# Reading a nanobody interface on V-type ATP synthase subunit F, one mutation at a time

The target is V-type ATP synthase subunit F from Candidatus Nanohaloarchaea.

Target sequence: MRSIATLGTKDFNLGFKLAGVDKTYTDTSEFEQILDEGRHGILVVQGDTYQELPGRLRERADSSAEPVVVPLSEEAESERLDRKIKQAIGTDITE

Starting nanobody, with residues numbered sequentially along the chain: QVQLAESGGGLVQPGGSLRLSCSASGGRAEIYVNGWYRQAPGKQRELVASILTVVVVMTNYADSVKGRFTISRDNVEKRVYLEMNNLKPEDTAVYYCNAFTVRGEYWGQGTQVTVSS

Backbone model:
């Protein structure tokens, strides 16, 4: 079964840990390895952390299927976020 | 900034049931985790239940409430619930709603739950 992991600050990750997410990352230098290894079905990335990534890694993230990368930001980007979440849920269901 | 308001507390007999509700207003940041905490007089605040509210639903419960309490969320109404069944005197506490966003952690004001004969 594919897992959910997070990448962001300790404070960002804490909420996910309290809800039962075991795999969290704080070091953005691990991002490319996380994509290469494909150990997770979904990687939730704090929006500010996502924006700090090199453009080439953001492009990889946008096209990644395993993990599906879901950035979370403060702004009301609900339609785009909803589409990525539906894609991730649909991928998990159909596989 | 997010503002949280709890409701549904009260006095109930042992073995009874109660449903707490928490509403969120203000702020534009997505809430990704909600939780319920409680604090009895003279004790530390403790986590009761938490729910992941983005991507997929995942829940976590304190051992002392497993099988008796259920956390849930209505994404349309942006409300979080704590359904409490088979209540015991040791469940007596002020119950607090909690929310995590990318901007930070937010708390409600608390609602009193008293389980007494």

Structures and binding changes alike are computed here, and no measurement has confirmed them.

## 1. Ile51Met

Ile51 sits in CDR2 of the nanobody, where it only grazes the target's Ala19. The candidate swaps its branched side chain for a longer, more flexible one.

This mutation is predicted to leave binding essentially unchanged, so the working design stays as it is. Met51 still just grazes Ala19, while nearby Val56 loses its packing against the target's Ile4. One nonpolar side chain replaces another at a spot with little contact, which probably explains the small effect.

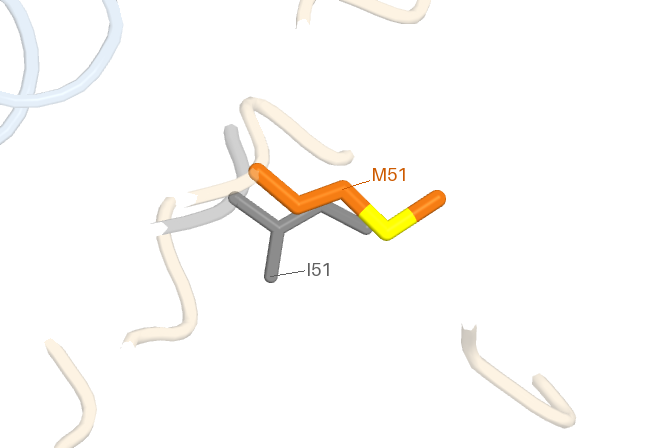
Close-up of Ile51Met, with the old side chain in gray and the new one in orange; the target is blue in these views, but none of its residues is close enough to be drawn. The close-ups each come from a single predicted structure, whose polar contacts are dashed; the discussion ignores those that don't recur across predictions.

## 2. Ala29Leu + Glu30Ile

Both mutations fall in CDR1. In the working design, Ala29 rests on the target's Glu74, and Glu30 makes only slight contact with the target's Ser73 and Glu74.

Binding is predicted to strengthen, and the pair is carried forward. Leu29 stays against Glu74. Ile30 now packs against the target's Leu72, Glu74, Glu75 and Ala76, and its backbone hydrogen-bonds with that of Glu74. Arg28 gains contact with Glu75, though Val56 loses Ile4 and Val102 loses Leu72. Removing a negative charge from an acidic stretch of the target likely helps, but the two mutations were not separated.

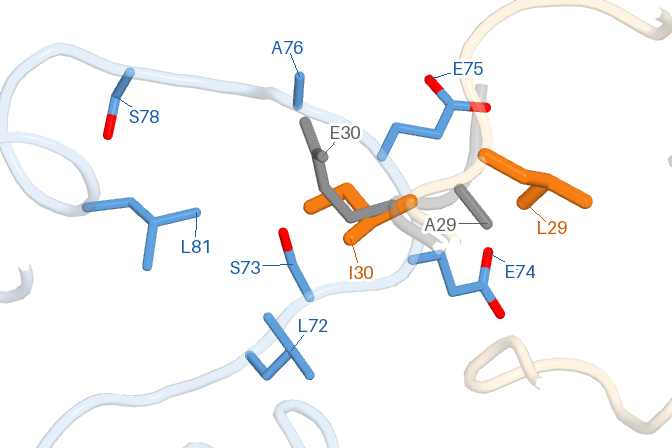
Close-up of Ala29Leu and Glu30Ile beside target residues Leu72, Glu74, Glu75 and Ala76.

## 3. Leu52Trp

Leu52, in CDR2, packs against the target's Phe16. The candidate puts a much larger aromatic side chain in its place.

It is predicted to weaken binding severely, and the working design is kept. The model does not settle on a reliable placement for the candidate, so no new contacts can be read. Tryptophan's bulk may simply be too much for the space that leucine fills.

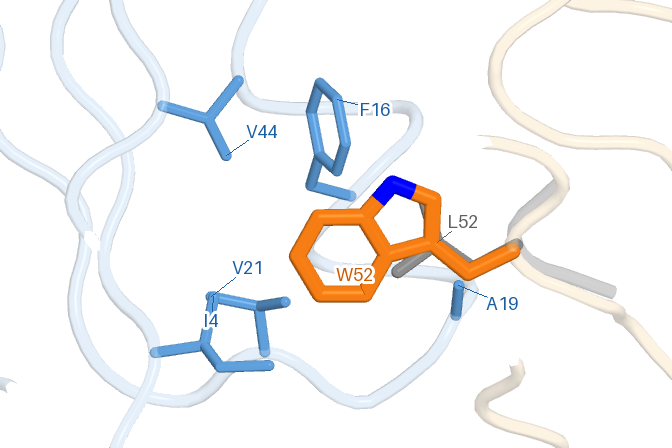
Close-up of Leu52Trp near target residues Phe16, Ala19 and Val44.

## 4. Arg28Tyr + Phe100Thr

Arg28, in CDR1, forms a salt bridge with the target's Glu75, and its side chain hydrogen-bonds to the backbone of Ala76. Phe100, in CDR3, packs against the target's Leu14, Gly15 and Leu18. This candidate changes both.

A large loss is expected: the double mutation is predicted to weaken binding sharply, and it is dropped. Again the model gives no dependable placement. The candidate gives up a positive charge facing an acidic residue and a large aromatic ring facing a nonpolar patch. Either loss could matter, and the result cannot say which one does.

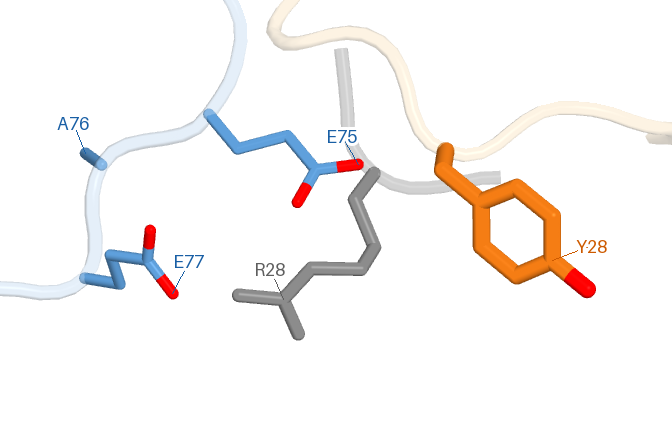
Close-up of Arg28Tyr near target residues Glu75, Ala76 and Glu77.

## 5. Ile51Trp

Position 51 returns, this time with tryptophan. Ile51 still does no more than graze the target's Ala19.

This candidate is predicted to weaken binding, so the mutation is not kept. Trp51 makes no lasting contact with the target. Elsewhere, Val102 gains packing against the target's Leu72, while Met58 loses Gly20. Methionine was tolerated here, so the likelier problem is tryptophan's size, which may disturb its surroundings without earning a contact of its own.

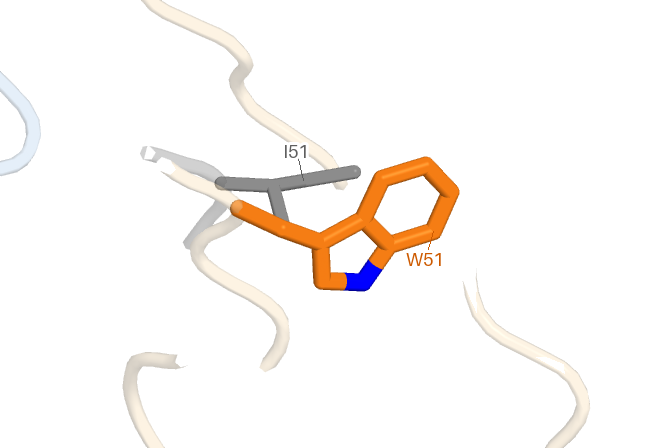
Close-up of Ile51Trp, with no target residue close enough to be drawn.

## 6. Ile30Arg

Ile30, now part of the working design, packs against the target's Leu72, Glu74, Glu75 and Ala76, and pairs backbone to backbone with Glu74. The candidate replaces it with a long, positively charged side chain.

The change is predicted to make no real difference to binding, and isoleucine stays. Arg30 packs against the target's Leu72, Ala76 and Leu81 and keeps the backbone pairing with Glu74. Its side chain also hydrogen-bonds to the backbone of Glu75 and Ala76. A positive charge plausibly suits this acidic stretch about as well as isoleucine's nonpolar surface does.

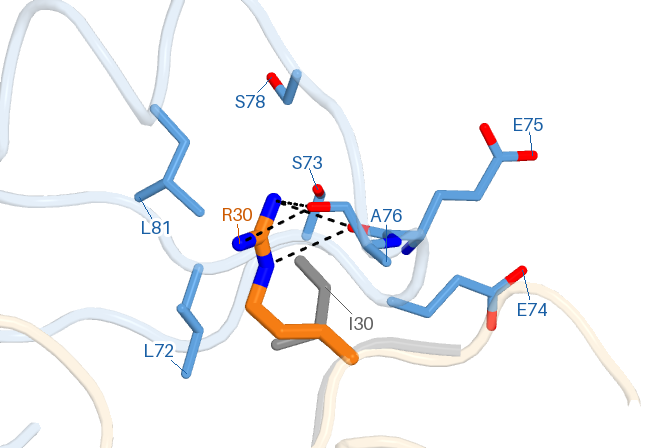
Close-up of Ile30Arg beside target residues Leu72, Glu74, Glu75, Ala76 and Leu81.

## 7. Val56Glu

Val56, in CDR2, lies at the edge of a nonpolar patch, lightly touching the target's Ile4, Ile42 and Ile89. Glutamate brings a negative charge to that edge.

Even so, binding is predicted to hold steady, and the working design does not change. Glu56 packs against Ile42, while Ile30 loses its contact with the target's Glu74. Valine's contacts were light to begin with, so there was probably little to lose.

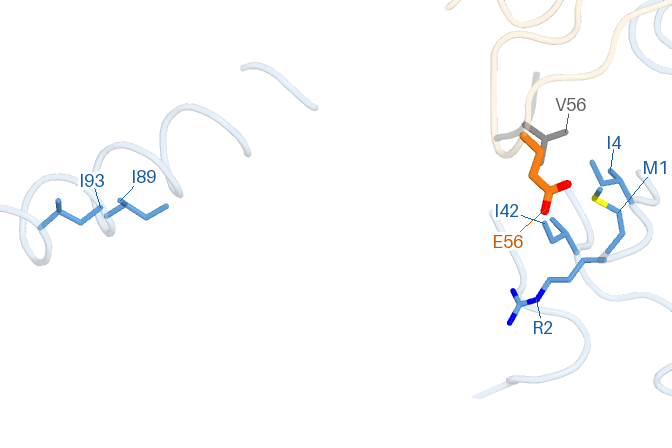
Close-up of Val56Glu near target residues Ile4, Ile42 and Ile89.

## 8. Thr53Ile + Arg103Glu

Thr53, in CDR2, has no lasting contact with the target. Arg103, in CDR3, packs against the target's Glu74 and forms a salt bridge with it. The candidate makes the first residue nonpolar and reverses the charge of the second.

Together, the mutations are predicted to weaken binding, and neither is kept. Ile53 still finds no steady contact. Glu103 places a negative charge close to Glu74, and Ile30 loses its packing on the target's Leu72 and Glu75 as well as its backbone pairing with Glu74. Repulsion between like charges is a reasonable suspect, though the two mutations were never tested apart.

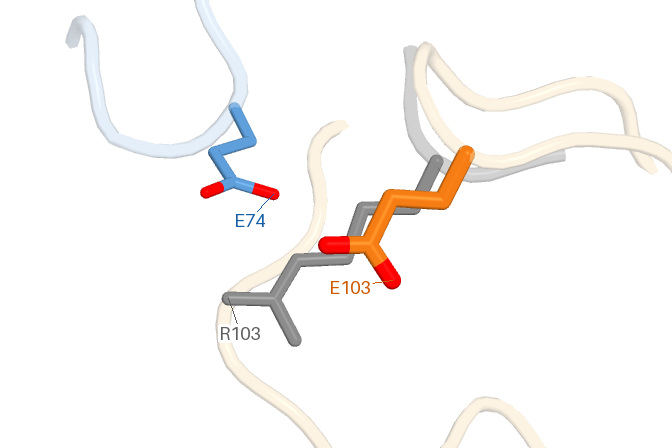
Close-up of Arg103Glu facing the target's Glu74.

## 9. Val56Ser

Here Val56, with its light touches on the target's Ile4, Ile42 and Ile89, gives way to a small polar residue.

Binding is predicted to stay about level, and valine remains. Ser56 only brushes Ile4, while neighboring Val55 gains packing against the target's Val44 and Val70. As with glutamate, the small effect fits a position that contributes little through its side chain.

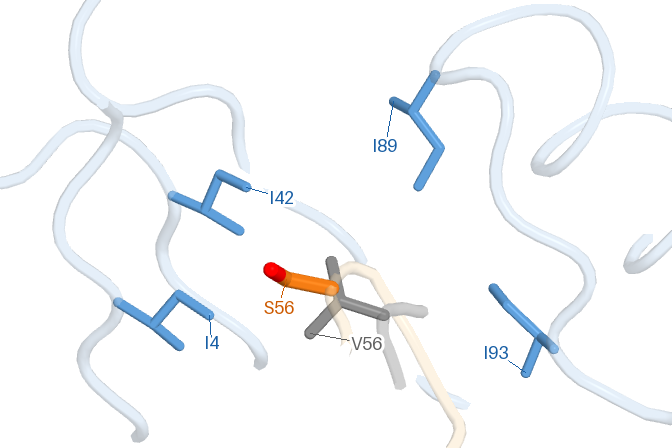
Close-up of Val56Ser near target residues Ile4, Ile42 and Ile89.

## 10. Tyr32His

Tyr32, in CDR1, packs against the target's Phe12, Gly15, Phe16 and Leu72, and its side chain hydrogen-bonds to the backbone of Phe12. Histidine is also aromatic, but smaller.

The swap is predicted to leave binding roughly where it was, so tyrosine stays. His32 keeps Phe16 and Leu72 but loses the hydrogen bond and the packing on Phe12 and Gly15. The contacts alone would suggest a loss; a retained aromatic ring may partly compensate.

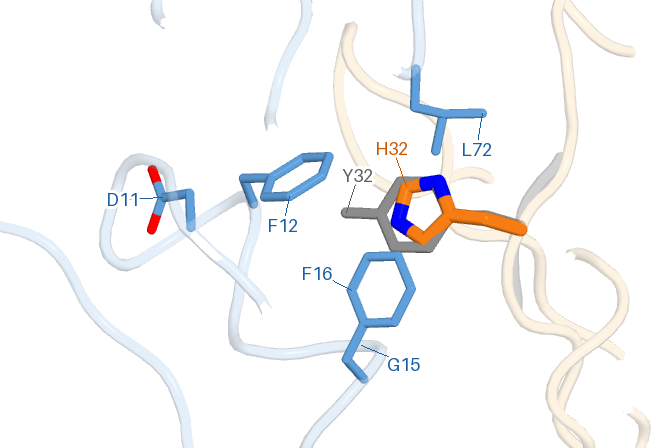
Close-up of Tyr32His among target residues Phe12, Gly15, Phe16 and Leu72.

## 11. Thr53Val + Phe100Trp

Thr53 still has no steady contact with the target, and Phe100 packs against the target's Leu14, Gly15 and Leu18. The candidate gives position 53 a nonpolar side chain and position 100 a larger aromatic one.

No meaningful change in binding is predicted for the pair, and the working design stands. Val53 remains out of steady contact, while Trp100 packs against the same three target residues as phenylalanine did. A large aromatic side chain of either kind seems to suit this nonpolar patch.

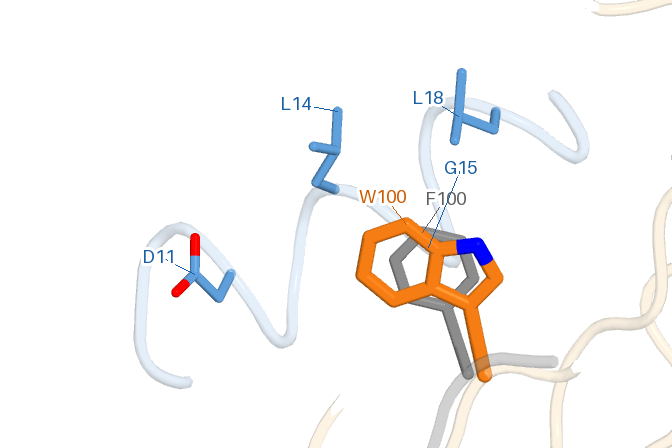
Close-up of Phe100Trp against target residues Leu14, Gly15 and Leu18.

## 12. Val55Pro

Val55, in CDR2, packs against the target's Ile42. Proline is also nonpolar, but its ring makes the backbone more rigid.

This mutation is predicted to strengthen binding, and it joins the working design. Pro55 packs against the target's Ile4, Ile42 and Val44. Leu52 gains Ala19 and Val102 gains Leu72, while Tyr32 loses Gly15, Met58 loses Val21 and Asn60 loses its hydrogen bond to the backbone of Leu18. The broader nonpolar contact around residue 55 probably outweighs those losses.

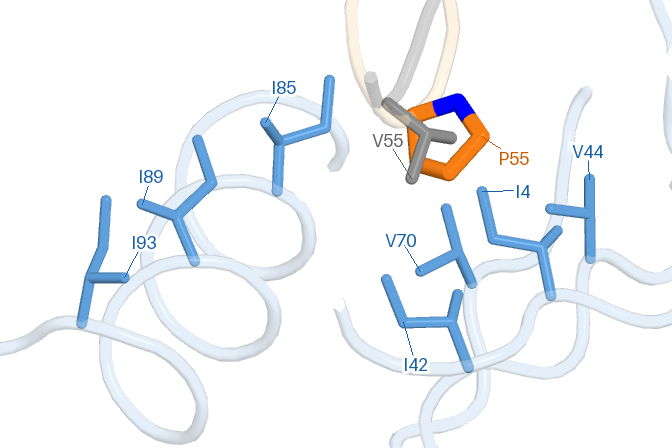
Close-up of Val55Pro against target residues Ile4, Ile42 and Val44.

## 13. Ile30Glu + Arg103Ser

In the working design, Ile30 packs against the target's Leu72, Glu75 and Ala76 and pairs through its backbone with Glu74. Arg103 packs against Glu74 and forms a salt bridge with it. The candidate makes one residue acidic and the other small and uncharged.

Binding is predicted to weaken drastically, and both mutations are rejected. Glu30 lies close to the target's Glu77, which has the same charge, and Ser103 barely reaches Glu74. Added repulsion and a lost salt bridge both fit the result, but their shares cannot be separated.

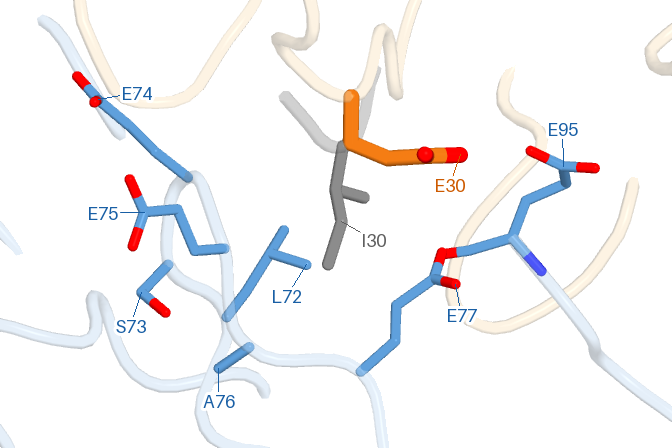
Close-up of Ile30Glu near target residues Leu72, Glu74, Glu75, Ala76 and Glu77.

## 14. Tyr32Trp

Tyr32 now packs against the target's Phe12, Phe16 and Leu72 and keeps its side-chain hydrogen bond to the backbone of Phe12. The candidate offers a larger aromatic side chain.

It is predicted to weaken binding, so tyrosine is retained. Trp32 packs against the same three residues but loses the hydrogen bond. Val54 and Val102 each lose contact with Leu72, while Val56 gains the target's Ile89. Histidine also lost the hydrogen bond without a predicted penalty, so tryptophan's extra bulk may be part of the problem.

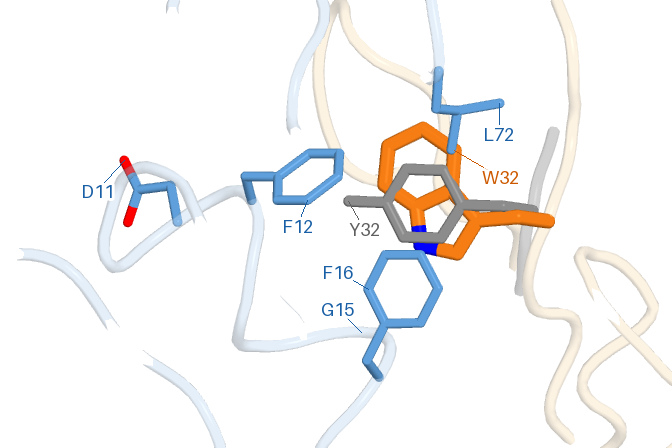
Close-up of Tyr32Trp among target residues Phe12, Phe16 and Leu72.

## 15. Tyr32Val

The same tyrosine, with the same contacts, is now replaced by a small nonpolar residue that has no ring.

Here too, binding is predicted to weaken, and the mutation is set aside. Val32 packs only against the target's Phe16. Ser50 loses its side-chain hydrogen bond to the backbone of Leu18, though Met58 gains Val21. Valine is probably too small to cover the surface that tyrosine reaches.

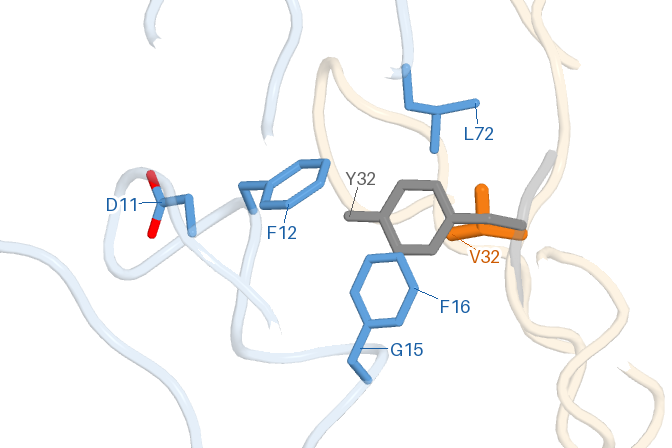
Close-up of Tyr32Val among target residues Phe12, Phe16 and Leu72.

## 16. Tyr32Lys + Ser50Asp

This candidate replaces Tyr32 with a positively charged residue and Ser50, in CDR2, with a negatively charged one. Ser50's side chain hydrogen-bonds to the backbone of the target's Leu18.

The pair is predicted to weaken binding severely, and the working design is unchanged. The model finds no trustworthy placement, so there are no new contacts to interpret. Putting charge into a largely nonpolar region is a likely handicap, but this candidate alone cannot show which mutation matters more.

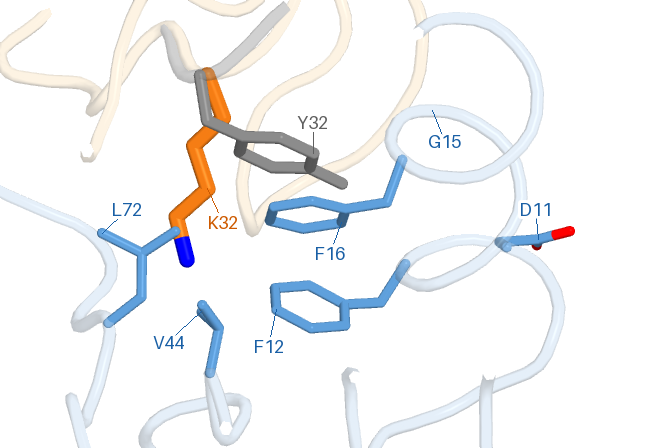
Close-up of Tyr32Lys, with the variant laid onto the earlier design's pose, near target residues Phe12, Phe16 and Leu72.

## 17. Tyr32Lys

Now the lysine is tried alone, leaving Ser50 in place. Tyr32's contacts are as before: Phe12, Phe16 and Leu72, plus the hydrogen bond to the backbone of Phe12.

On its own, the mutation is still predicted to weaken binding by a large margin, and it is not adopted. Lys32 keeps the hydrogen bond and the packing on Phe16 and Leu72, but not the packing on Phe12. Ser50 also loses its hydrogen bond to Leu18. Lysine's charge probably sits poorly among these nonpolar residues.

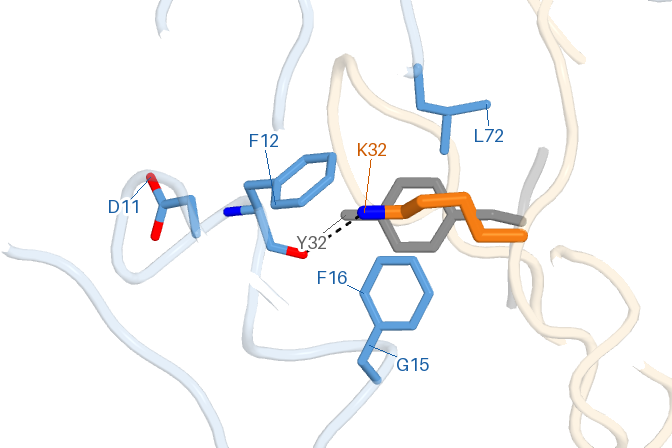
Close-up of Tyr32Lys among target residues Phe12, Phe16 and Leu72.

## 18. Val33Gln

Val33, in CDR1, packs against the target's Gly15 and Ala19. Glutamine is longer and polar.

The candidate is predicted to strengthen binding, and the mutation is carried forward. Gln33 gives up Ala19 but still packs against Gly15, and its side chain hydrogen-bonds to that residue's backbone. Tyr32 regains contact with Gly15 as well. The added hydrogen bond, which valine's side chain cannot make, is a likely reason.

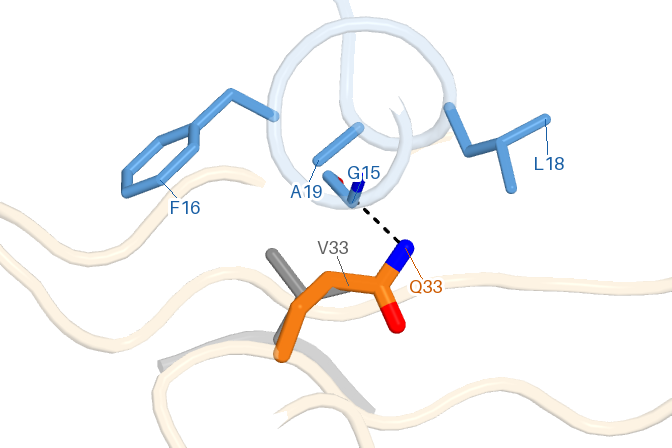
Close-up of Val33Gln near target residues Gly15 and Ala19.

## The final design

The last working design is the best overall. It carries Ala29Leu, Glu30Ile, Val33Gln and Val55Pro, and is predicted to bind far more strongly than the starting nanobody.

Final sequence: QVQLAESGGGLVQPGGSLRLSCSASGGRLIIYQNGWYRQAPGKQRELVASILTVPVVMTNYADSVKGRFTISRDNVEKRVYLEMNNLKPEDTAVYYCNAFTVRGEYWGQGTQVTVSS

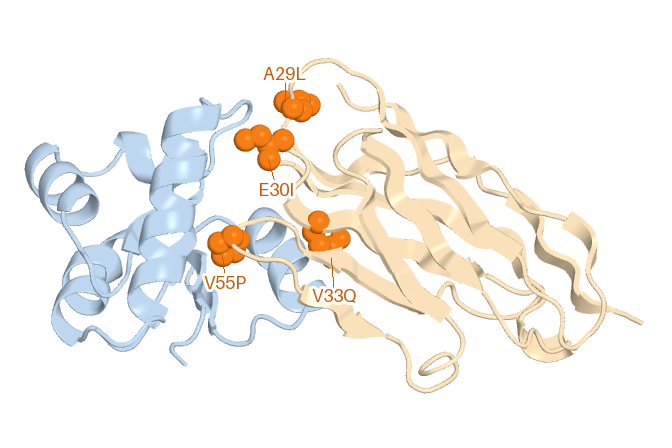
The whole final complex, with the target in pale blue, the binder in pale orange, and the side chains that differ from the start shown as orange spheres.

## What this target wants from a binder

The predictions favor a binder that matches two neighboring surfaces, one nonpolar and one acidic.

On the nonpolar surface, position 32 does best with tyrosine. Histidine came out level in an earlier working design, while tryptophan, valine and especially lysine fared worse. Position 100 suits a large aromatic residue: phenylalanine works, and tryptophan held level alongside a change at position 53. Leucine is favored over tryptophan at 52, and proline over valine at 55. Position 33 shows that a polar side chain can also pay off where it reaches the target's backbone.

Along the acidic stretch, from Glu74 to Glu77, position 30 accepts isoleucine or arginine. Arginine at 28 and 103 forms salt bridges and seems worth keeping, although its replacements were tested only alongside other mutations. The same doubt covers glutamate at 30, which did badly together with the loss of Arg103.

Some positions are more forgiving. Position 56 tolerates valine, serine or glutamate, and 51 accepts methionine but not tryptophan. The predictions advise against lysine at 32, against tryptophan where space seems limited, and, more tentatively, against new negative charge facing the target's glutamates.